Side-chain changes in a nanobody modelled against CheW

The starting design was a 121-residue nanobody, modelled with all three CDR loops against the chemotaxis protein CheW from Hyphomicrobiales. Every structure and every change in binding described here came from computation, not from laboratory measurement. Residues are numbered sequentially along each chain, not by an antibody scheme.

Target sequence: MGSCGMSAEHRMRRDVAIADEIQLVSVRIEGQLIGLPITSVRDVFSIHAMTPVPKADRAVAGLVNLRGHIVTILDLGSLLNARRSERKSDQEPMAVGVEWQGEVFGLVVDEIGDVLSLTAEASEAMPSNMSPNWARFTRRVHKLERELMIEIDLHALLETMSLQAA

Starting nanobody: QVQLQESGGGLVQAGGSLRLSCAASGTTIRYKLVGWYRQAPGKEREFVAAIFLSSYTKYADSVKGRFTISRDNAKNTVYLQMNSLKPEDTAVYYCAVSEEFSFGEDSVYYWGQGTQVTVSS

The two are predicted to dock like this:
């Protein structure tokens, strides 16, 4: 499960990819179960104060200062749905920090589940009637016992948001 | 202010068991990567075990099969069950919260004060 060094971690990650095992952090966004690659997850934090970004894509919720680093906060709920569902108001919003191209971005989530280990062979092809908003940012769809989990294509998402100008 | 308080250390005979606890205050550690590190006299601090969420765990090779990390979110506490203890496990054990899934001590954001474990032969 774990690794014991830089070389061992490097080989272990390559071996996992060869075996097609996929480890995803499960979260919920607007009721949808979403999977984030564990290798991209860097942190989980609460959003206490957020600075708006004028003229940003509507998925960009703002910026936060996380221990001296500016982190862009993305709200996929606002992008994937025309309006945001009501959320329990007695808790601060949570974000999962994901790394892309050397930067960390915060994805707003409604709930955080656990780490799931799945196989690419068990994944399904993208349904032909999936909405364009989901299809654009979906890498794979996983059929679980009672629901589908959408694995997010972080590269597609973050590239589309034009977030490389940090 | 985040504080990590270790307990459960002590003197134990080789082959025995101890359970360490790390109680956190000032933050909820439910969604944090929490781990244990240890430092023997004259040696560098080394990674022992870590847990993220409910089921994602990692162990140093030297403790696999003997140590088990777990958590109780209701008590905001992480545990290290240490079985089949050896004299080589003698060290100060530190609870740690990390910002990233790197298991070197440079990724550790909060440290506890440490608890001594001594395994006599």
């Amino acid at each position: 499960m774990g690794s014991c060094g830089m070389s061992a971690e490097h080989r272990m990650r390559r071996d996992v990819a060869i075996a097609d095992e996929i480890q995803l952090v499960s979260v919920r966004i607007e009721g949808q179960l979403i999977g984030l690659p564990i290798t991209s997850v860097r942190d989980v934090f609460s959003i206490h104060a957020m600075t708006p970004v004028p003229k940003a894509d509507r998925a960009v919720a703002g910026l936060v200062n996380l221990r001296g680093h500016i982190v862009t906060i993305l709200d996929l709920g606002s992008l994937l749905n025309a309006r945001r569902s009501e959320r329990k108001s007695d808790q601060e919003p949570m974000a999962v920090g994901v790394e892309w191209q050397g930067e960390v971005f915060g994805l707003v989530v409604d709930e955080i589940g656990d780490v799931l280990s799945l196989t690419a062979e068990a994944s399904e092809a993208m349904p032909s009637n999936m909405s364009p908003n989901w299809a654009r940012f979906t890498r794979r769809v996983h059929k679980l016992e009672r629901e589908l989990m959408i694995e997010i294509d972080l590269h597609a998402l973050l590239e589309t948001m034009s977030l490389q100008a940090a | 202010q985040v504080q990590l308080q270790e307990s459960g250390g002590g003197l134990v005979q080789a082959g025995g068991s101890l359970r360490l606890s790390c109680a956190a205050s000032g933050t909820t550690i439910r969604y944090k990567l929490v781990g244990w590190y240890r430092q023997a006299p004259g040696k560098e601090r080394e990674f022992v075990a870590a847990i993220f969420l409910s089921s994602y765990t990692k162990y140093a090779d030297s403790v696999k099969g003997r140590f088990t990390i777990s958590r109780d979110n209701a008590k905001n506490t992480v545990y290290l069950q240490m079985n089949s203890l050896k004299p080589e496990d003698t060290a100060v054990y530190y609870c740690a919260v990390s910002e990233e899934f790197s298991f070197g001590e440079d990724s550790v954001y909060y440290w506890g004060q440490g608890t001594q474990v001594t395994v006599s032969s």

In CDR1, Y31 lay against the target's V44, M94 and I112. In CDR2, F52 covered target I38, V44 and V115, L53 met target I112 and D114, and Y56 rested on target I38 and V115. The binder's S54 and S55 hydrogen-bonded to target D114. From CDR3, E99 and E100 formed salt bridges with target R67 and R42, respectively, while F101 touched target I38, V41 and R42.

The first mutant, S54->K, improved predicted binding. The lysine kept the serine's backbone hydrogen bond to target D114, and the pose shifted. A positive charge near that aspartate might be favorable, but no salt bridge appeared, so the contacts left the gain unexplained. This mutant became the running best.

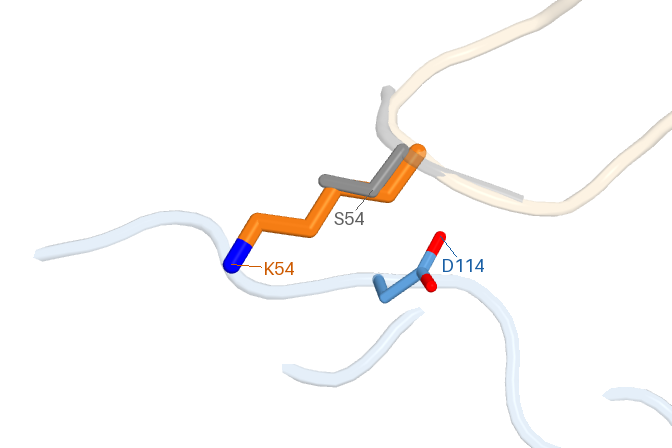
S54->K beside target D114, with the old side chain in gray, the new one in orange and target residues in blue. These views use one predicted model apiece and draw its polar contacts as dashes; the discussion ignores those that don't recur across predictions.

With Y56->N/E99->K, predicted binding was sharply reduced. The small, polar asparagine still reached target V115 but no longer covered I38, which the binder's F101 also left as the pose shifted. Reversing the charge at 99 removed the salt bridge to target R67, leaving a lysine that only grazed target R42. Either the lost packing or the lost charge pairing could have been responsible.

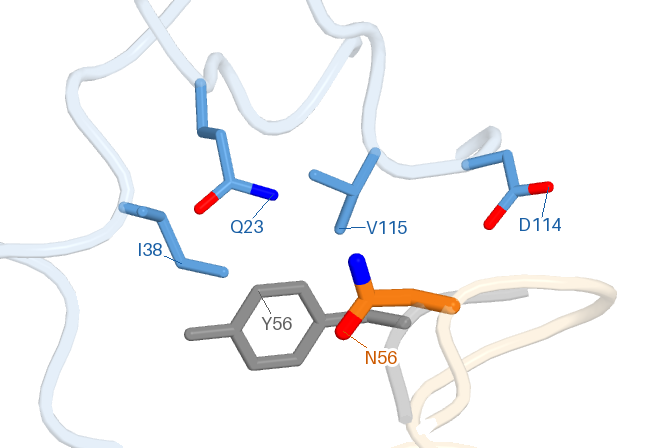
Y56->N with target Q23, I38, D114 and V115.

F103->V reduced predicted binding. This CDR3 phenylalanine had made no consistent contact with CheW, and the valine only brushed target H69 and G102. The nanobody adopted a different pose, suggesting that the ring influenced the loop's conformation.

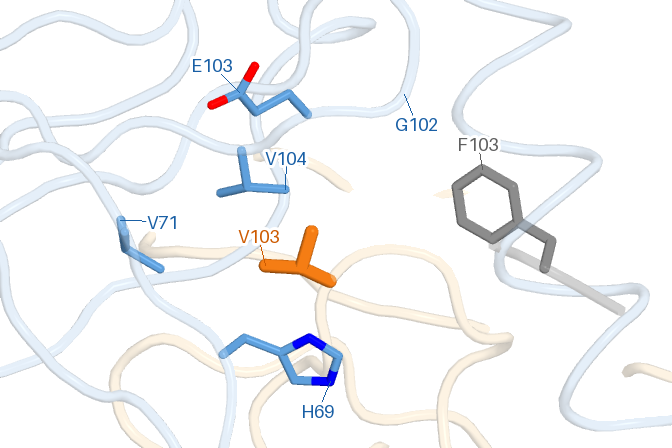
F103->V with target H69, V71 and G102 to V104, the old binder overlaid on the new pose.

Predicted binding was also reduced by F103->Y, which added just a hydroxyl. In a shifted pose, the tyrosine settled against target H69, G102 and E103. The binder's L33 and Y37 reached target M12, with Y37 hydrogen-bonding to its backbone. Touching more of the target did not make a better design.

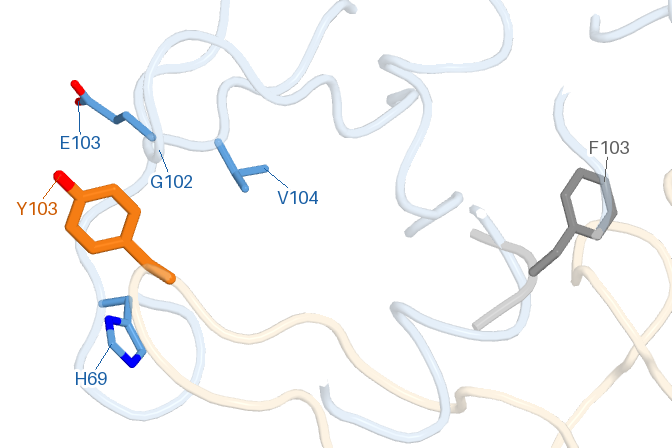
F103->Y with target H69 and G102 to V104, the old binder overlaid on the new pose.

The pair K32->L/G104->I reduced predicted binding. In CDR1, K32 had formed a salt bridge with target D43, which leucine could not replace. Position 104 had no lasting target contact before or after, although isoleucine may have restricted the loop more than glycine did. The pose shifted, bringing the binder's Y109 onto target R67.

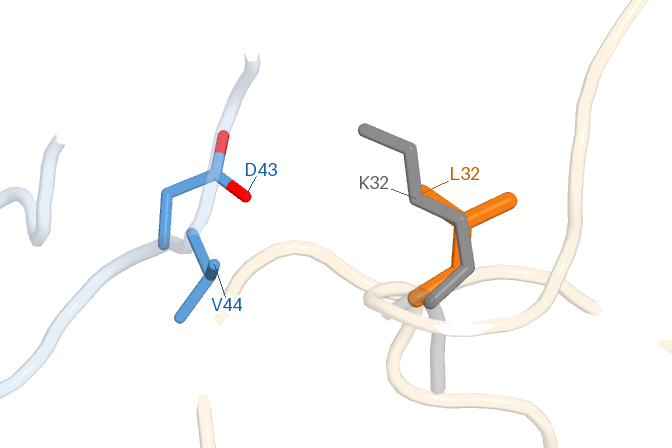
K32->L with target D43 and V44.

For K32->G/K54->H, predicted binding was again reduced. The histidine preserved the backbone hydrogen bond to target D114 and added packing there, and the binder's Y109 met target R67. Glycine, like leucine, gave up the salt bridge to target D43. That shared loss suggested K32 was useful, though it was never changed alone.

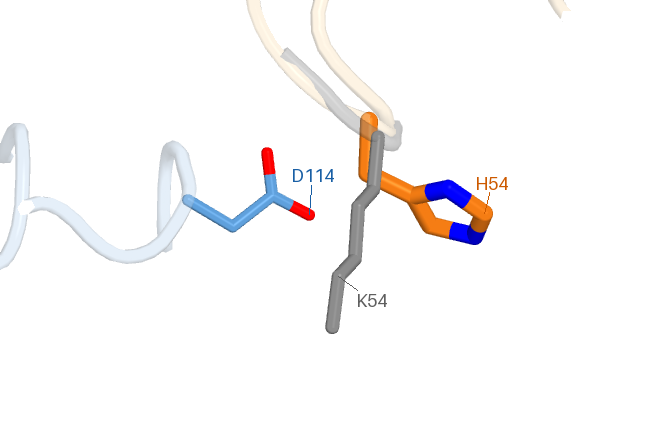
K54->H beside target D114.

F103->S left predicted binding reduced. Neither residue held a steady contact with the target, yet the pose was different. On this running best, valine, tyrosine and serine had all fared worse than phenylalanine, for reasons the direct contacts did not reveal.

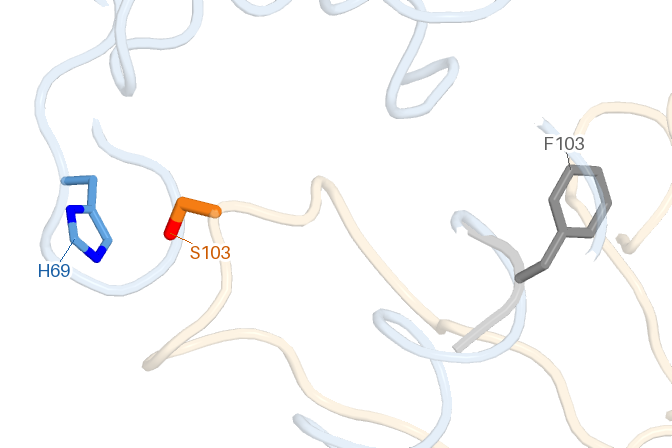
F103->S near target H69, the old binder overlaid on the new pose.

L53->R/Y59->H greatly reduced predicted binding. The arginine stayed against target D114 and hydrogen-bonded to the backbone of target I112 and G113, but the leucine's nonpolar contact with I112 was gone. The pose shifted and the binder's F52 came off target I38. Since position 59 had no regular contact in either form, disturbed hydrophobic packing around 53 seemed the likelier cause.

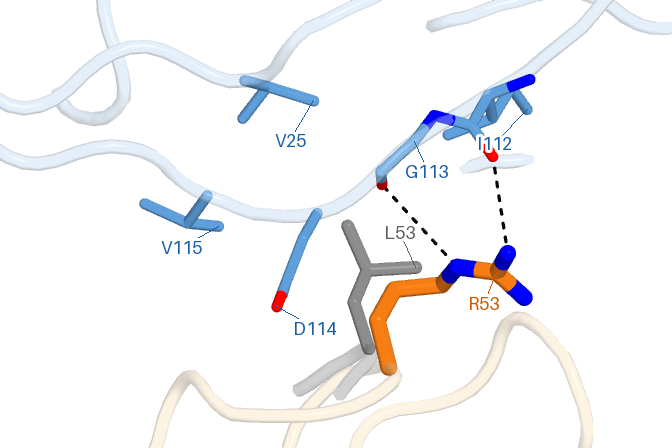
L53->R with target V25 and I112 to V115.

The triple mutant Y31->I/K54->N/E105->I reduced predicted binding. Isoleucine at 31 retained target V44 and M94 but fell short of I112. The asparagine kept the backbone bond to target D114 and also leaned on it, while position 105 stayed off the interface. As the pose shifted, the binder's Y109 gained target R67 and its F52 lost target I38. Thinner coverage of the nonpolar surface was a plausible cost.

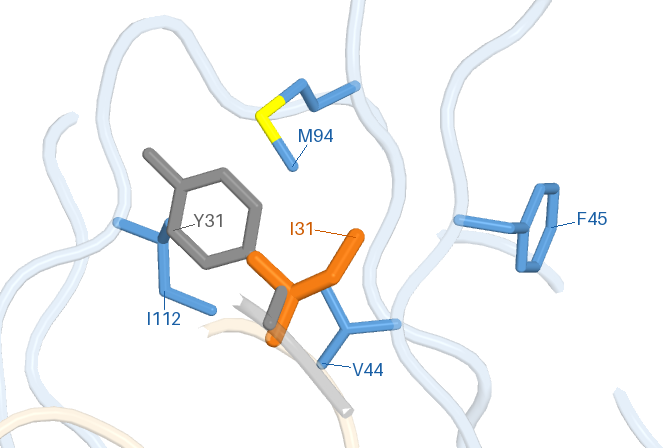
Y31->I with target V44, F45, M94 and I112.

Predicted binding was much reduced with S55->Y/Y56->F. Tyrosine at 55 kept the backbone hydrogen bond to target D114 but traded the serine's side-chain bond for packing. F56 added target V16 and Q23 to its existing partners, while the binder's L53 slipped off target I112 in the shifted pose. A bulky ring may have fitted poorly where a small hydroxyl had paired with the aspartate.

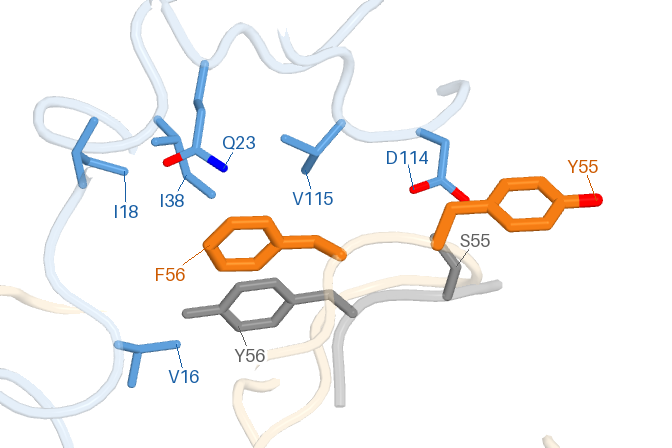
S55->Y/Y56->F with target V16, I18, Q23, I38, D114 and V115.

K54->Q/F101->V improved predicted binding. Glutamine maintained the backbone bond to target D114. The valine kept the phenylalanine's packing and main-chain hydrogen bond with target R42, but gave up target I38 and V41. The pose shifted, with the binder's Y56 gaining target Q23 and its F52 leaving target V115. These contacts offered no clear reason for the gain, though they showed that neither the charge at 54 nor the ring at 101 was required. Both changes entered the running best.

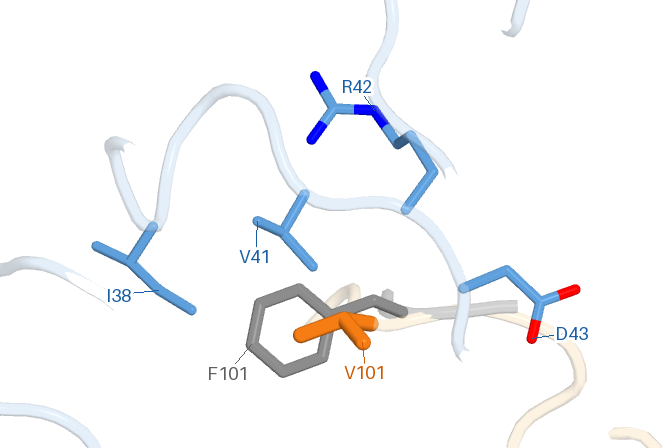
F101->V with target I38, V41, R42 and D43.

After S102->D/F103->V, predicted binding was essentially unchanged, and the running best stood. Neither position engaged the target before or after. Elsewhere, the binder's K32 gained a hydrogen bond to the backbone of target V44, and its Y56 lost target Q23. Valine at 103 had been costly earlier, so its effect apparently depended on the surrounding sequence.

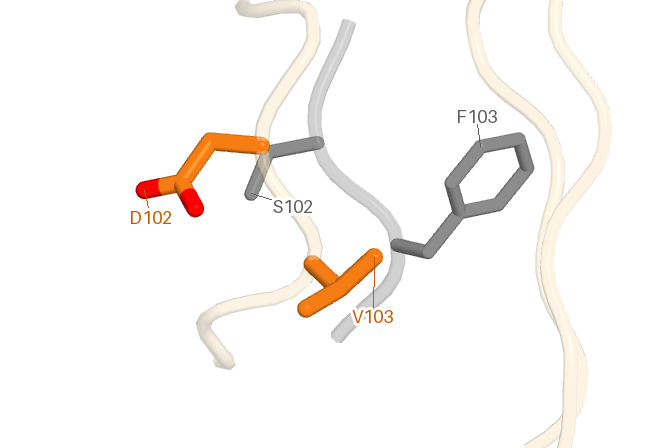
S102->D/F103->V, with no target residue close enough to be drawn.

E99->D/F103->V reduced predicted binding. The shorter aspartate still paired with target R67 but sat near the like charge of target D43, and V103 now touched target R42. In the shifted pose, the binder's L33, F52 and Y56 gained target M12, V115 and V16, respectively. However, its V101 and S55 lost hydrogen bonds to the backbone of target R42 and V115. Repulsion and these lost bonds may have outweighed the added packing.

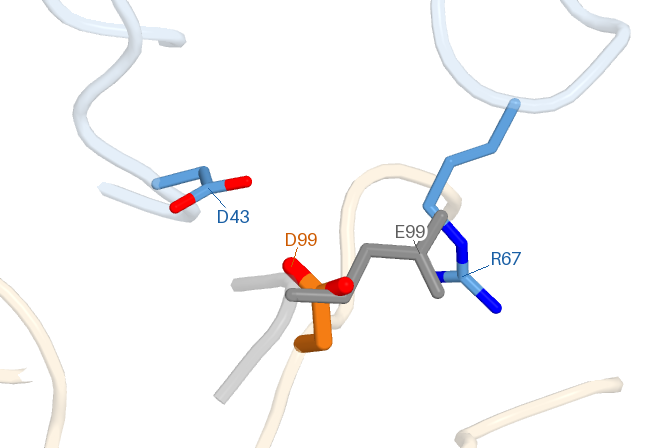
E99->D with target D43 and R67.

With F52->W/V101->K/Y109->D, predicted binding was improved. The larger tryptophan kept target I38, let go of V44 and reached V25, V41 and V115. K101 retained the main-chain bond to target R42, lay along target I38 and V41, and hydrogen-bonded to their backbones. Lysine suits such a site, with a nonpolar stem for packing and an amine for carbonyl oxygens. Position 109 made no steady contact either way. The binder's E100 gained a salt bridge to target R42, while its S55 lost the bond to target V115 and its Y56 left target Q23. Positions 52 and 101 were the likely contributors, but neither was isolated. All three changes were carried into the running best.

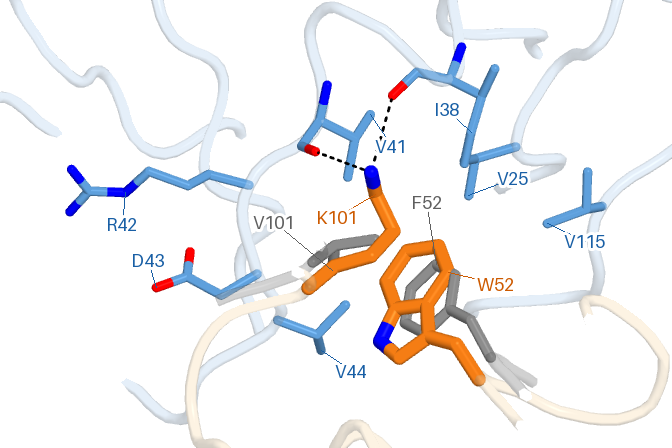
F52->W/V101->K with target V25, I38, V41 to V44 and V115.

L53->H/E100->D strongly reduced predicted binding, and the mutant could not be placed reliably on the target. L53 had rested on target I112 and D114, and E100 had bridged target R42 and R67 despite lying close to D43. A polar ring and a shorter acid might each have disrupted these contacts, but the uncertain structure could not confirm it.

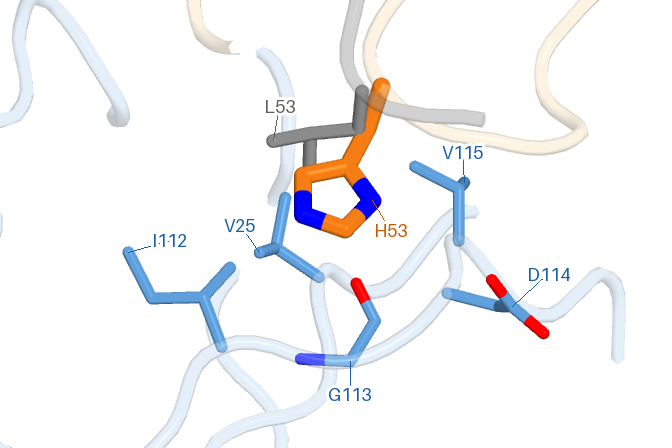
L53->H with target V25 and I112 to V115.

Predicted binding was reduced for W52->L/K101->F. Leucine made only glancing contact with target I38, D114 and V115, where tryptophan had covered a broad nonpolar patch. F101 lay on target V41, R42 and D43 and kept the main-chain bond to R42, but lacked the lysine's bonds to I38 and V41. As the pose shifted, the binder's Q54 leaned on target D114, its L53 left target I112, and its E100 moved away from target D43. The result supported W52 and K101 as a pair.

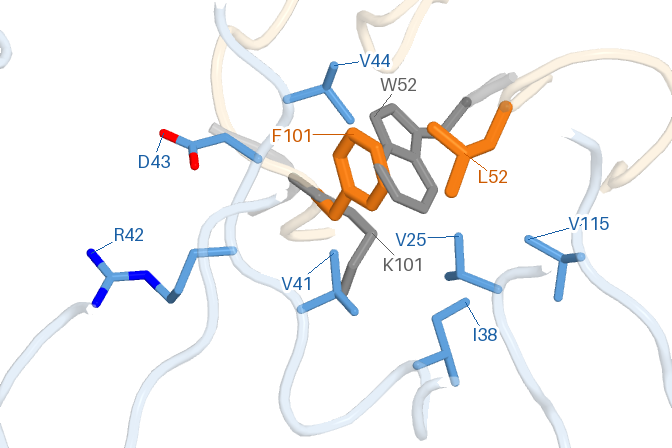
W52->L/K101->F with target V25, I38, V41 to V44 and V115.

L53->F/S55->G reduced predicted binding by a wide margin and gave no trustworthy pose. Glycine removed the hydroxyl that had bonded to target D114, and phenylalanine may have been too bulky for the leucine's place against target I112. Their separate effects remained unknown.

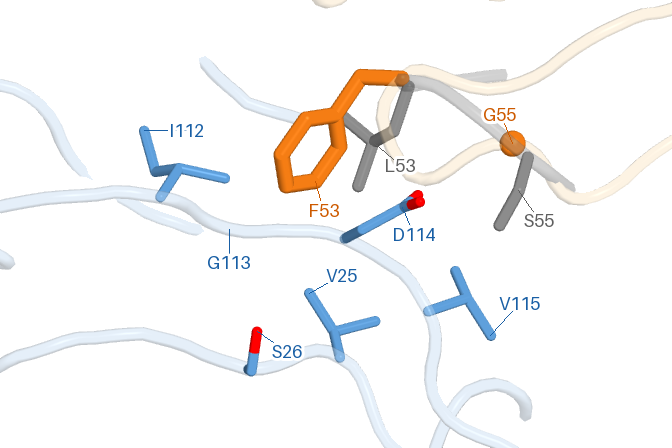
L53->F/S55->G with target V25, S26 and I112 to V115, the mutant overlaid on the running best's pose.

Under S55->I/E99->R/E100->S, predicted binding was severely reduced, again without a dependable structure. The changes removed the hydroxyl facing target D114 and both acids beside target R42 and R67. They also introduced an arginine at 99, next to target R67, where repulsion would be expected.

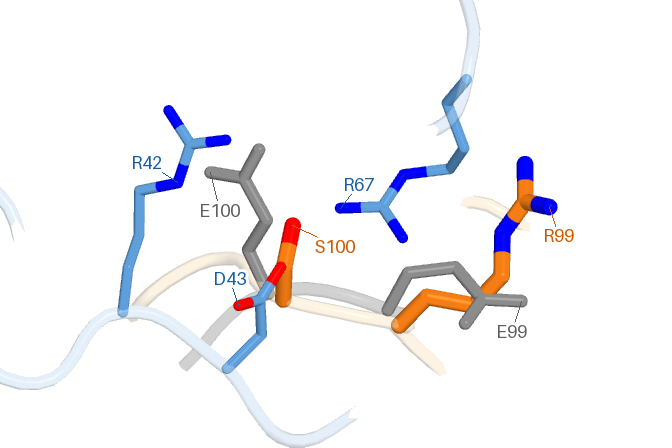
E99->R/E100->S with target R42, D43 and R67, the mutant overlaid on the running best's pose.

The best design overall differed from the start by F52->W/S54->Q/F101->K/Y109->D. Its predicted binding was greatly improved, and its interface was modelled with confidence.

Final nanobody: QVQLQESGGGLVQAGGSLRLSCAASGTTIRYKLVGWYRQAPGKEREFVAAIWLQSYTKYADSVKGRFTISRDNAKNTVYLQMNSLKPEDTAVYYCAVSEEKSFGEDSVDYWGQGTQVTVSS

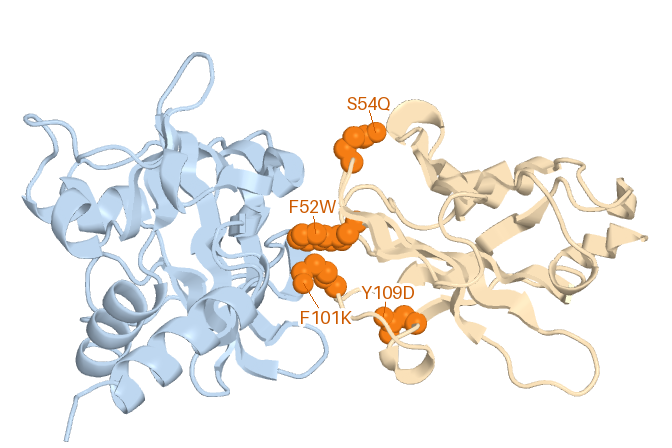
The whole final complex, with the target in pale blue, the binder in pale orange and side chains that differ from the start as orange spheres.

The predictions favored broad hydrophobic coverage of CheW's strands and helical I38. The binder supplied it with aromatics at 31, 52 and 56, including tryptophan over target V25, I38, V41 and V115, and with leucine at 53 against target I112. Target D114 was best served by a small hydroxyl at binder position 55, while position 54 kept its backbone bond with every side chain tried. In CDR3, the favored arrangement was glutamates at 99 and 100 facing target R42 and R67, with lysine at 101 bonding to the target backbone.

The predictions argued against shrinking those aromatics, replacing L53 or S55, shortening or reversing the CDR3 acids, or removing K32, which had paired with target D43. Most of that evidence came from combined changes, so it applied less firmly to any one position. Binder position 103 also called for caution, since changing it could move the whole pose even though it had no steady contact with the target.